Client: The target is the anti-sigma factor antagonist from Actinoplanes aureus: MPAGIGATAIATVTEDRSDVAVLHLRGELDADTAPQLQATLSQLLERPVPRIVVDLTALKFCDSVGLSALITSRQVILARGGWLRLAGANPFLAALLDTVGLSTYFPTFPSVAAALDA

The starting nanobody, numbered sequentially along its chain, is: QVQLQESGGGLVQPGGSLRLSCAASGRTSGIDFASWFRQAPGKEREFVAVADVGDGFLFYADSVQGRFTVSRDDAKNTVYLQMNSLKPEDTAVYYCAIIKIRSRGTLDSYWGQGTQVTVSA

In silico complex, binder last:
């Protein structure tokens, strides 16, 4: 059970069909929490062909540090023939992704189920 | 609060180069991202490049990777897009945008008016 000192743990992972990881984010992704995400992503990127759904449904906020971690990880994933999909962004996160131009860079979906069925 | 002015567009032959500028004025502190987009006639606006104004993370669309470069002159509050090896498919109006994240849950975006780039023989 992950727990932060005075904060909710940012990331947990579940497996789907033994070949897709669902990375559940919650709380706020910023400079204080990004190291937890980066550590989790580094472990997932050790897979030969990483396939990851990033579940944003419980994530309230993300800044440039968080976006940078996801962008960097996608580059590694694609080089290995895998994929990274985003699911369940709230209106703030959706607007952020759209305005920075990353909504087409990351395949985005309304739910985790939709992202898994793509 | 922030005004953006693009410049540097024009007509150029295939294989040529242009440098676009995006000059920001007004309240330029607190900017989190600067982005370049383009829109060709009859097409949706598409992403070209984004820079994290803080630590210089730079990301490019696959279609421009290796040909376009973003740089900054912080003293002038200006972001540049150097475009090399231009192709006819690069013909578009180019826009810059910036984002200020005001709070956890609120952002402001600002857009320039665009500058035309035309690549034709």
């Amino acid at each position: 059970m992950p727990a932060g000192i005075g904060a909710t743990a940012i990331a947990t992972v579940t497996e789907d069909r033994s070949d897709v990881a669902v990375l559940h984010l919650r709380g706020e992704l910023d400079a204080d929490t990004a190291p937890q995400l980066q550590a989790t992503l580094s472990q997932l990127l050790e897979r030969p062909v990483p396939r990851i759904v990033v579940d944003l449904t419980a994530l309230k906020f993300c800044d440039s540090v968080g976006l940078s971690a996801l962008i960097t990880s996608r580059q590694v994933i694609l080089a290995r023939g895998g994929w990274l999909r985003l699911a369940g962004a709230n209106p703030f996160l959706a607007a952020l992704l759209d305005t920075v131009g990353l909504s087409t860079y990351f395949p985005t979906f309304p739910s985790v189920a939709a992202a898994l069925d793509a | 609060q922030v005004q953006l002015q693009e410049s540097g567009g024009g007509l150029v032959q295939p294989g040529g180069s242009l440098r676009l500028s995006c000059a920001a004025s007004g309240r330029t502190s607190g900017i989190d991202f600067a982005s370049w987009f383009r829109q060709a006639p009859g097409k949706e606006r598409e992403f070209v490049a984004v820079a994290d104004v803080g630590d210089g993370f730079l990301f490019y669309a696959d279609s421009v990777q290796g040909r376009f470069t973003v740089s900054r002159d912080d003293a002038k509050n200006t972001v540049y897009l150097q475009m090399n090896s231009l192709k006819p498919e690069d013909t578009a109006v180019y826009y810059c945008a910036i984002i200020k994240i005001r709070s956890r849950g609120t952002l402001d975006s600002y857009w320039g008016q665009g500058t035309q780039v035309t690549v034709s023989a």

Consultant: Every structure and binding outcome here is computed rather than measured.

Client: The first candidate gives the binder S35H, F59Y, I99N and T106Q. What do the old residues touch?

Consultant: S35 hydrogen-bonds to the backbone of target V100. F59 rests on target I71 and Q75, I99 on target T99 and V100, and T106 grazes target F92. This candidate is predicted to bind far worse. No reliable bound arrangement emerges, so contacts cannot explain the loss.

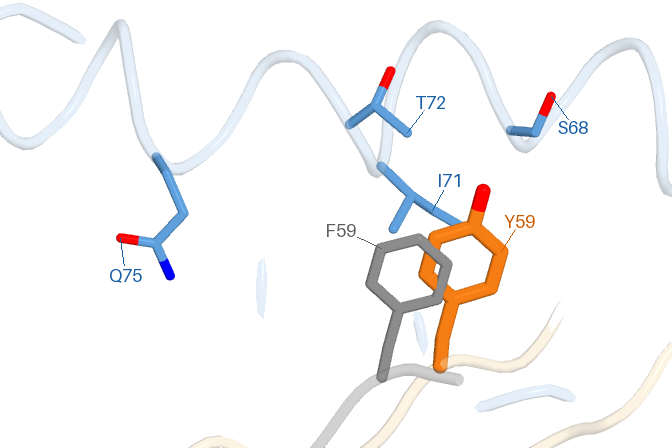
F59Y near target S68, I71, T72 and Q75, with the old side chain gray, the new one orange and target residues blue. Only one of the repeated predictions is pictured each time, with dashes for its possible hydrogen bonds; the text follows the consensus of the predictions, so the two can differ.

Client: With the start still as the reference, what about F33L, S103G, R104H and L107Y?

Consultant: F33 covers target S64, L67 and V100, while S103 brushes target F61. R104 lies against that ring and forms salt bridges with target E28 and D30. L107 meets target F92, A95 and L96. The edits are predicted to weaken binding. Y107 adds hydrogen bonds, but L33 loses target L67 and H104 trades the salt bridges for a hydrogen bond to E28. Those losses may outweigh the gains.

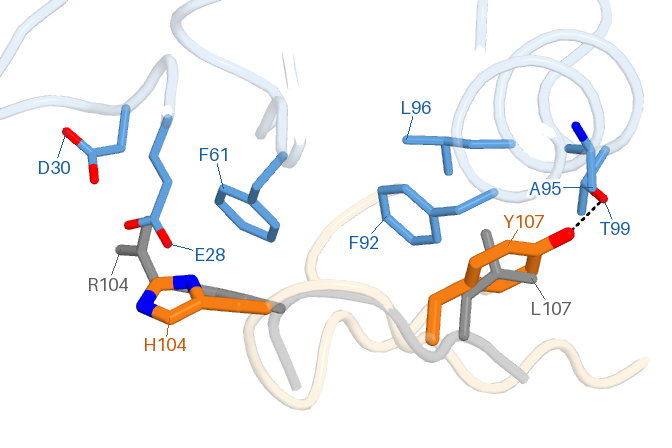
L107Y and R104H with target E28, D30, F61, F92, A95, L96 and T99.

Client: And S35D alone?

Consultant: It replaces the serine bonded to target V100's backbone. Predicted binding is about the same. Aspartate touches V100 without that bond, suggesting the bond is dispensable.

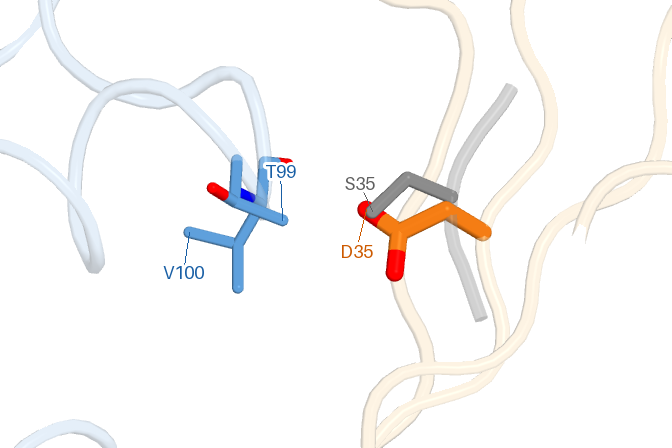
S35D beside target T99 and V100.

Client: What does V50M do?

Consultant: V50, in CDR2, only skims target V100 and L102. The edit is predicted to destabilize the complex. Methionine hardly reaches V100, while binder D52 gains target S64 and binder F59 loses target Q75. The longer side chain may disturb its neighbours.

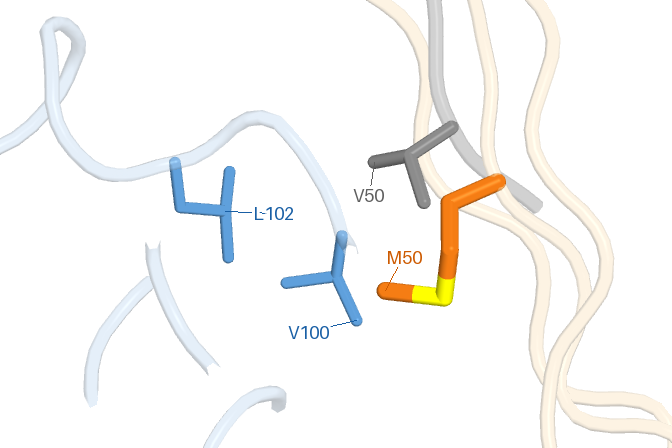
V50M beside target V100 and L102.

Client: How does S35N fare?

Consultant: Again the serine's partner is the backbone of target V100, and the prediction is essentially unchanged. Asparagine keeps the hydrogen bond, apparently adding nothing, so serine stays.

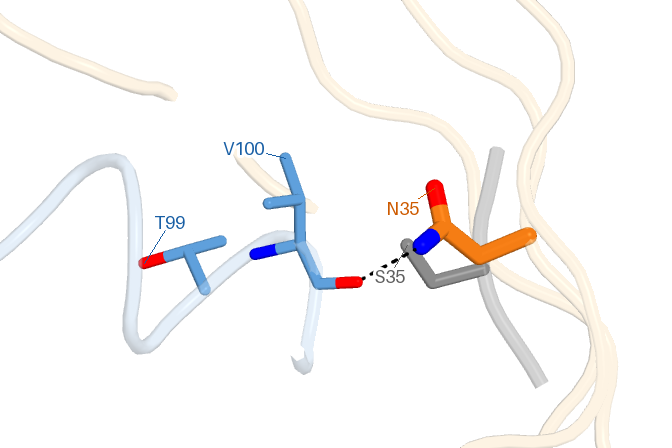
S35N beside target T99 and V100.

Client: What about D52I?

Consultant: D52, in CDR2, makes faint contact with target S64 and S68. This candidate is predicted to bind better and becomes the reference. Isoleucine settles against both serines, and binder D55 gains a hydrogen bond to S68. A branched nonpolar group probably suits this helix face better than a carboxylate, which is costly to shield from water.

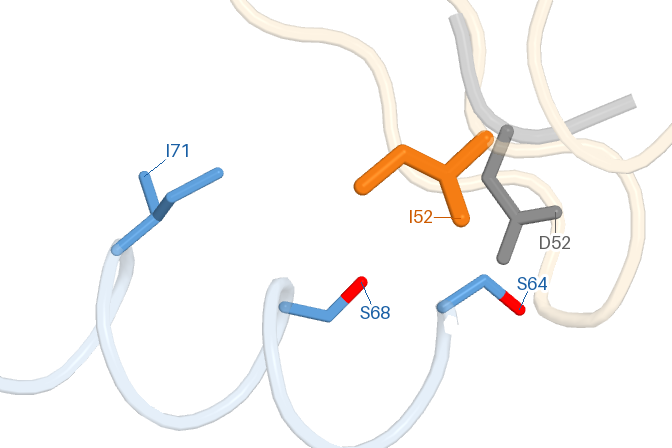
D52I with target S64, S68 and I71.

Client: Suppose D32A, S35R, I99L and I101L are added to that.

Consultant: D32 grazes target S64, and S35 bonds to target V100. I99 contacts target T99 and V100, and I101 contacts target F61, D63 and L96. The set is predicted to weaken binding greatly. R35 bonds to target T99's backbone, but L99 loses V100, L101 loses F61, and the binder's framework loses contacts with target G101 and L102. Despite gains elsewhere, the bulky arginine or the altered branching may spoil the fit.

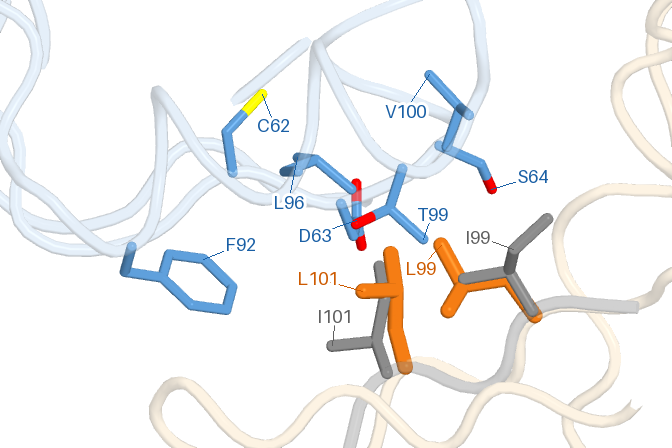
I101L and I99L with target D63, F92, L96, T99 and V100.

Client: And F57Y, F59Y, I99Q and L107I?

Consultant: F57 lies on target S68, I71 and T72, and F59 on target I71, Q75, L102 and Y105. I99 covers target T99 and V100, and L107 target F92, A95 and L96. The complex is predicted to be strongly destabilized. Y57 bonds to Q75 but leaves S68 and T72, and Y59 leaves I71 and Q75. Q99 and I107 keep their partners. The hydroxyls may displace the rings, or glutamine may be too polar beside V100, but no edit is isolated.

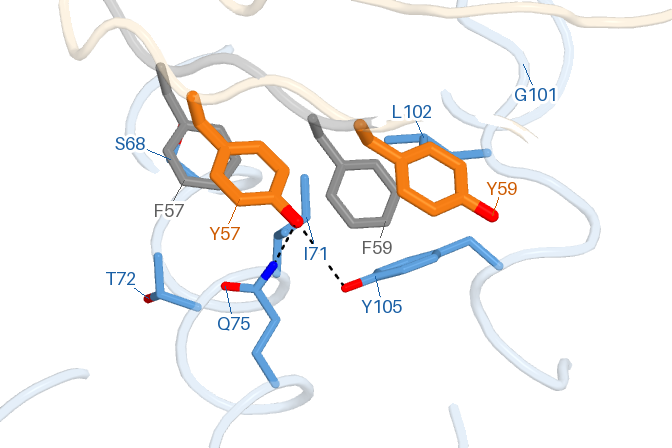
F57Y and F59Y with target S68, I71, T72, Q75, L102 and Y105.

Client: What happens with I52K, D55T, F59H and T106L?

Consultant: I52 sits on target S64 and S68, and D55 bonds to S68. F59 spans target I71, Q75, L102 and Y105, while T106 brushes target F92. Binding is predicted to stay about level, so the reference stands. The nanobody shifts, with K52 hydrogen-bonding to both serines and H59 to target T104 and the Y105 backbone, while T55 has no lasting partner. New polar contacts may offset lost packing.

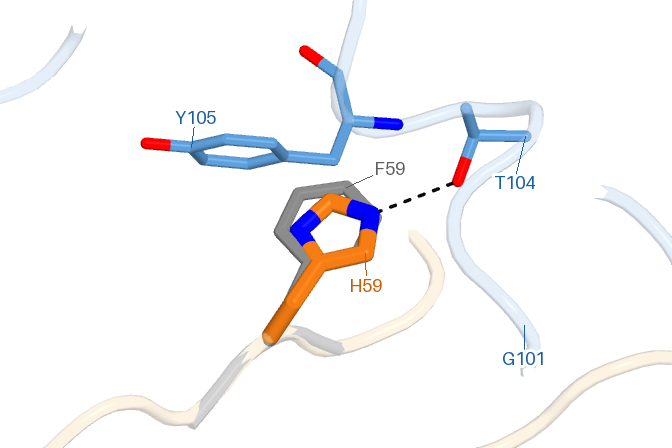
F59H with target G101, T104 and Y105, the old binder laid onto the new pose.

Client: How about I101T, T106A, L107K and S109E, all in CDR3?

Consultant: I101 meets target F61, D63 and L96, and L107 meets target F92, A95 and L96. T106 and S109 skim target F92 and T99, respectively. This candidate is predicted to bind much worse. T101 and K107 keep the same partners, so the trouble may be polar or charged groups on a largely hydrophobic patch. Binder F37, F47 and I52 also lose contacts, and blame cannot be assigned to one edit.

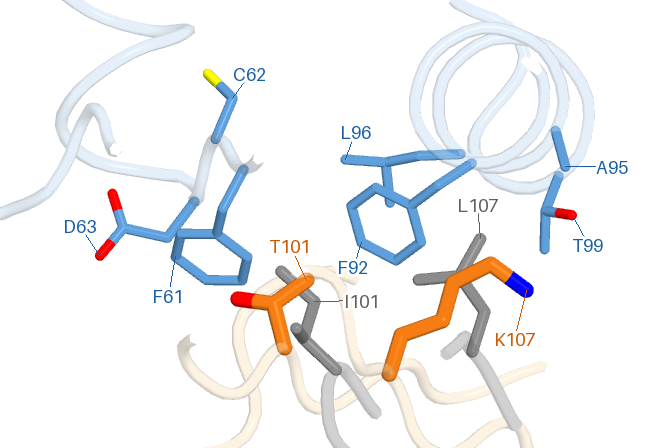
I101T and L107K with target F61, D63, F92, A95 and L96.

Client: What does G105T do?

Consultant: G105, in CDR3, lightly touches target F61 and F92. The edit is predicted to strengthen binding and joins D52I in the reference. Threonine merely grazes F92, so contacts don't explain the gain. Replacing a flexible glycine might steady the loop.

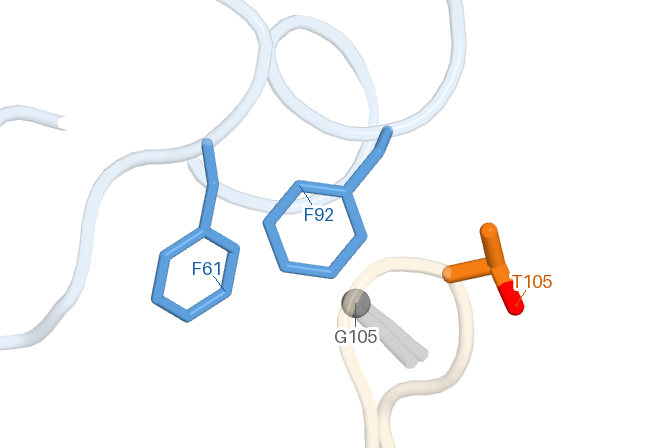
G105T near target F61 and F92.

Client: And D55N on that reference?

Consultant: D55 leans on target V65 and hydrogen-bonds to target S68. Predicted binding hardly moves, and the edit is set aside. Asparagine keeps the bond and gives up V65, suggesting the charge is unnecessary.

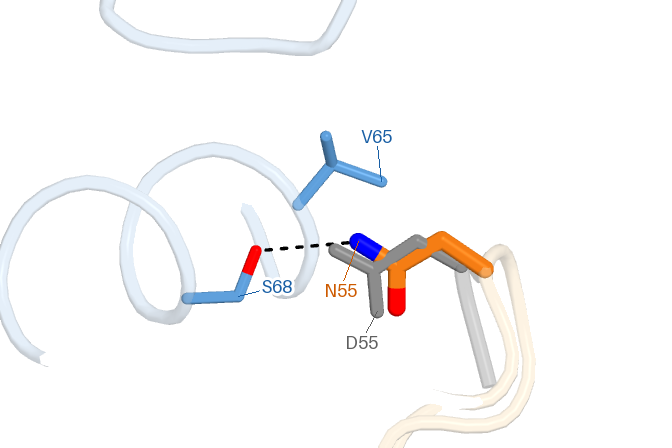
D55N beside target V65 and S68.

Client: What about L107V?

Consultant: L107 rests on target F92, A95 and L96. The complex is predicted to be about as stable, leaving the reference unchanged. Valine exchanges A95 for target T99, binder I101 gains L96, and binder S35 loses its backbone bond. A smaller hydrophobic residue seems adequate.

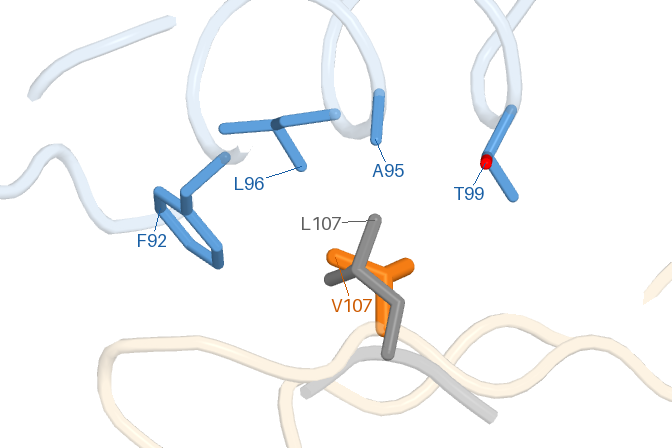
L107V with target F92, A95, L96 and T99.

Client: And T106S?

Consultant: T106 has only marginal contact with target F92. No real change in binding is predicted, so the reference holds. Serine is just as peripheral, which suggests the methyl group contributes little.

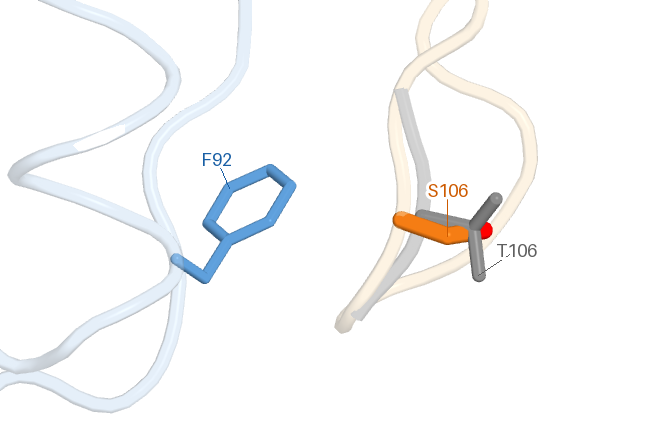
T106S near target F92.

Client: What if G54A, D55N, T106S and L107V come together?

Consultant: G54 skims target S64 and V65, and D55 contacts target V65 and S68. T106 grazes target F92, and L107 covers target F92, A95 and L96. The combination is predicted to stabilize the complex, and all four edits enter the reference. A54 still only skims its neighbours, while the other three make the contacts they make singly. Alanine might stiffen CDR2, or small effects might add up. With no candidate carrying G54A alone, the credit stays shared.

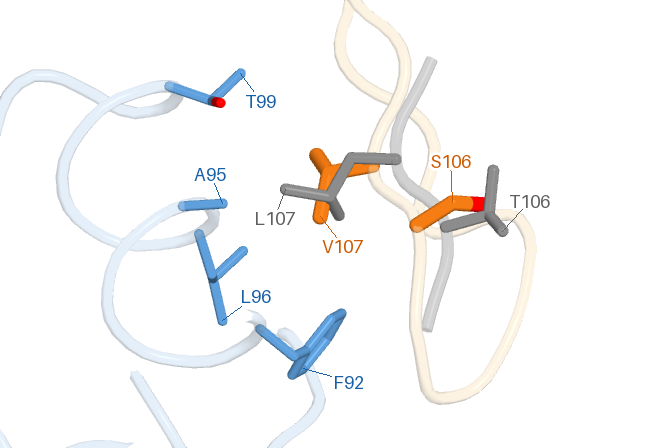
L107V and T106S with target F92, A95, L96 and T99.

Client: How does T105R compare?

Consultant: Binder T105 just reaches target F92. The candidate is predicted to bind about equally well, and threonine stays. Arginine makes the same faint contact, consistent with the idea that replacing glycine matters more than the particular side chain.

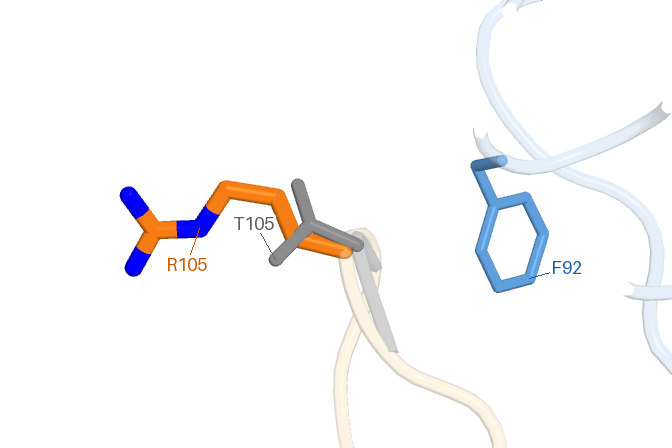
T105R near target F92.

Client: Which design is best overall?

Consultant: The one carrying D52I, G54A, D55N, G105T, T106S and L107V. It is predicted to bind far better than the start, with a confidently modelled interface. Its sequence is: QVQLQESGGGLVQPGGSLRLSCAASGRTSGIDFASWFRQAPGKEREFVAVAIVANGFLFYADSVQGRFTVSRDDAKNTVYLQMNSLKPEDTAVYYCAIIKIRSRTSVDSYWGQGTQVTVSA

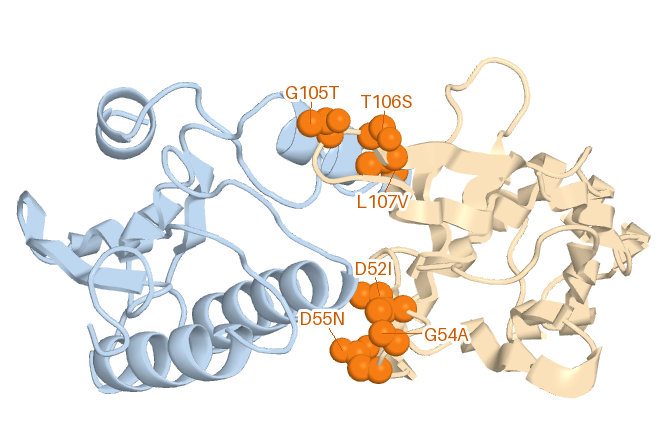
The whole final complex, with the target pale blue, the binder pale orange and side chains that differ from the start as orange spheres.

Client: So what does this target want from a binder?

Consultant: The predictions favor broad hydrophobic coverage of its helices. Binder F33 covers target L67, L96 and V100, while binder F57 and F59 share target I71, and framework F37 and F47 meet the region around target G101. In CDR3, I99 covers target T99 and V100, and I101 and a valine or leucine at 107 cover target F92 and L96.

Polar contacts complete the site: binder R104 forms a salt bridge with target E28, and asparagine or aspartate at binder 55 bonds to target S68. The clearest single-edit preferences are isoleucine over aspartate at binder 52 and threonine over glycine at 105, where arginine also serves. Binder 35 accepts serine, aspartate or asparagine.

The predictions disfavor methionine at binder 50. They also suggest avoiding polar replacements at 99 and 101, lysine at 107, bulky residues at 35 and tyrosines at 57 and 59, though these warnings rest on combined edits.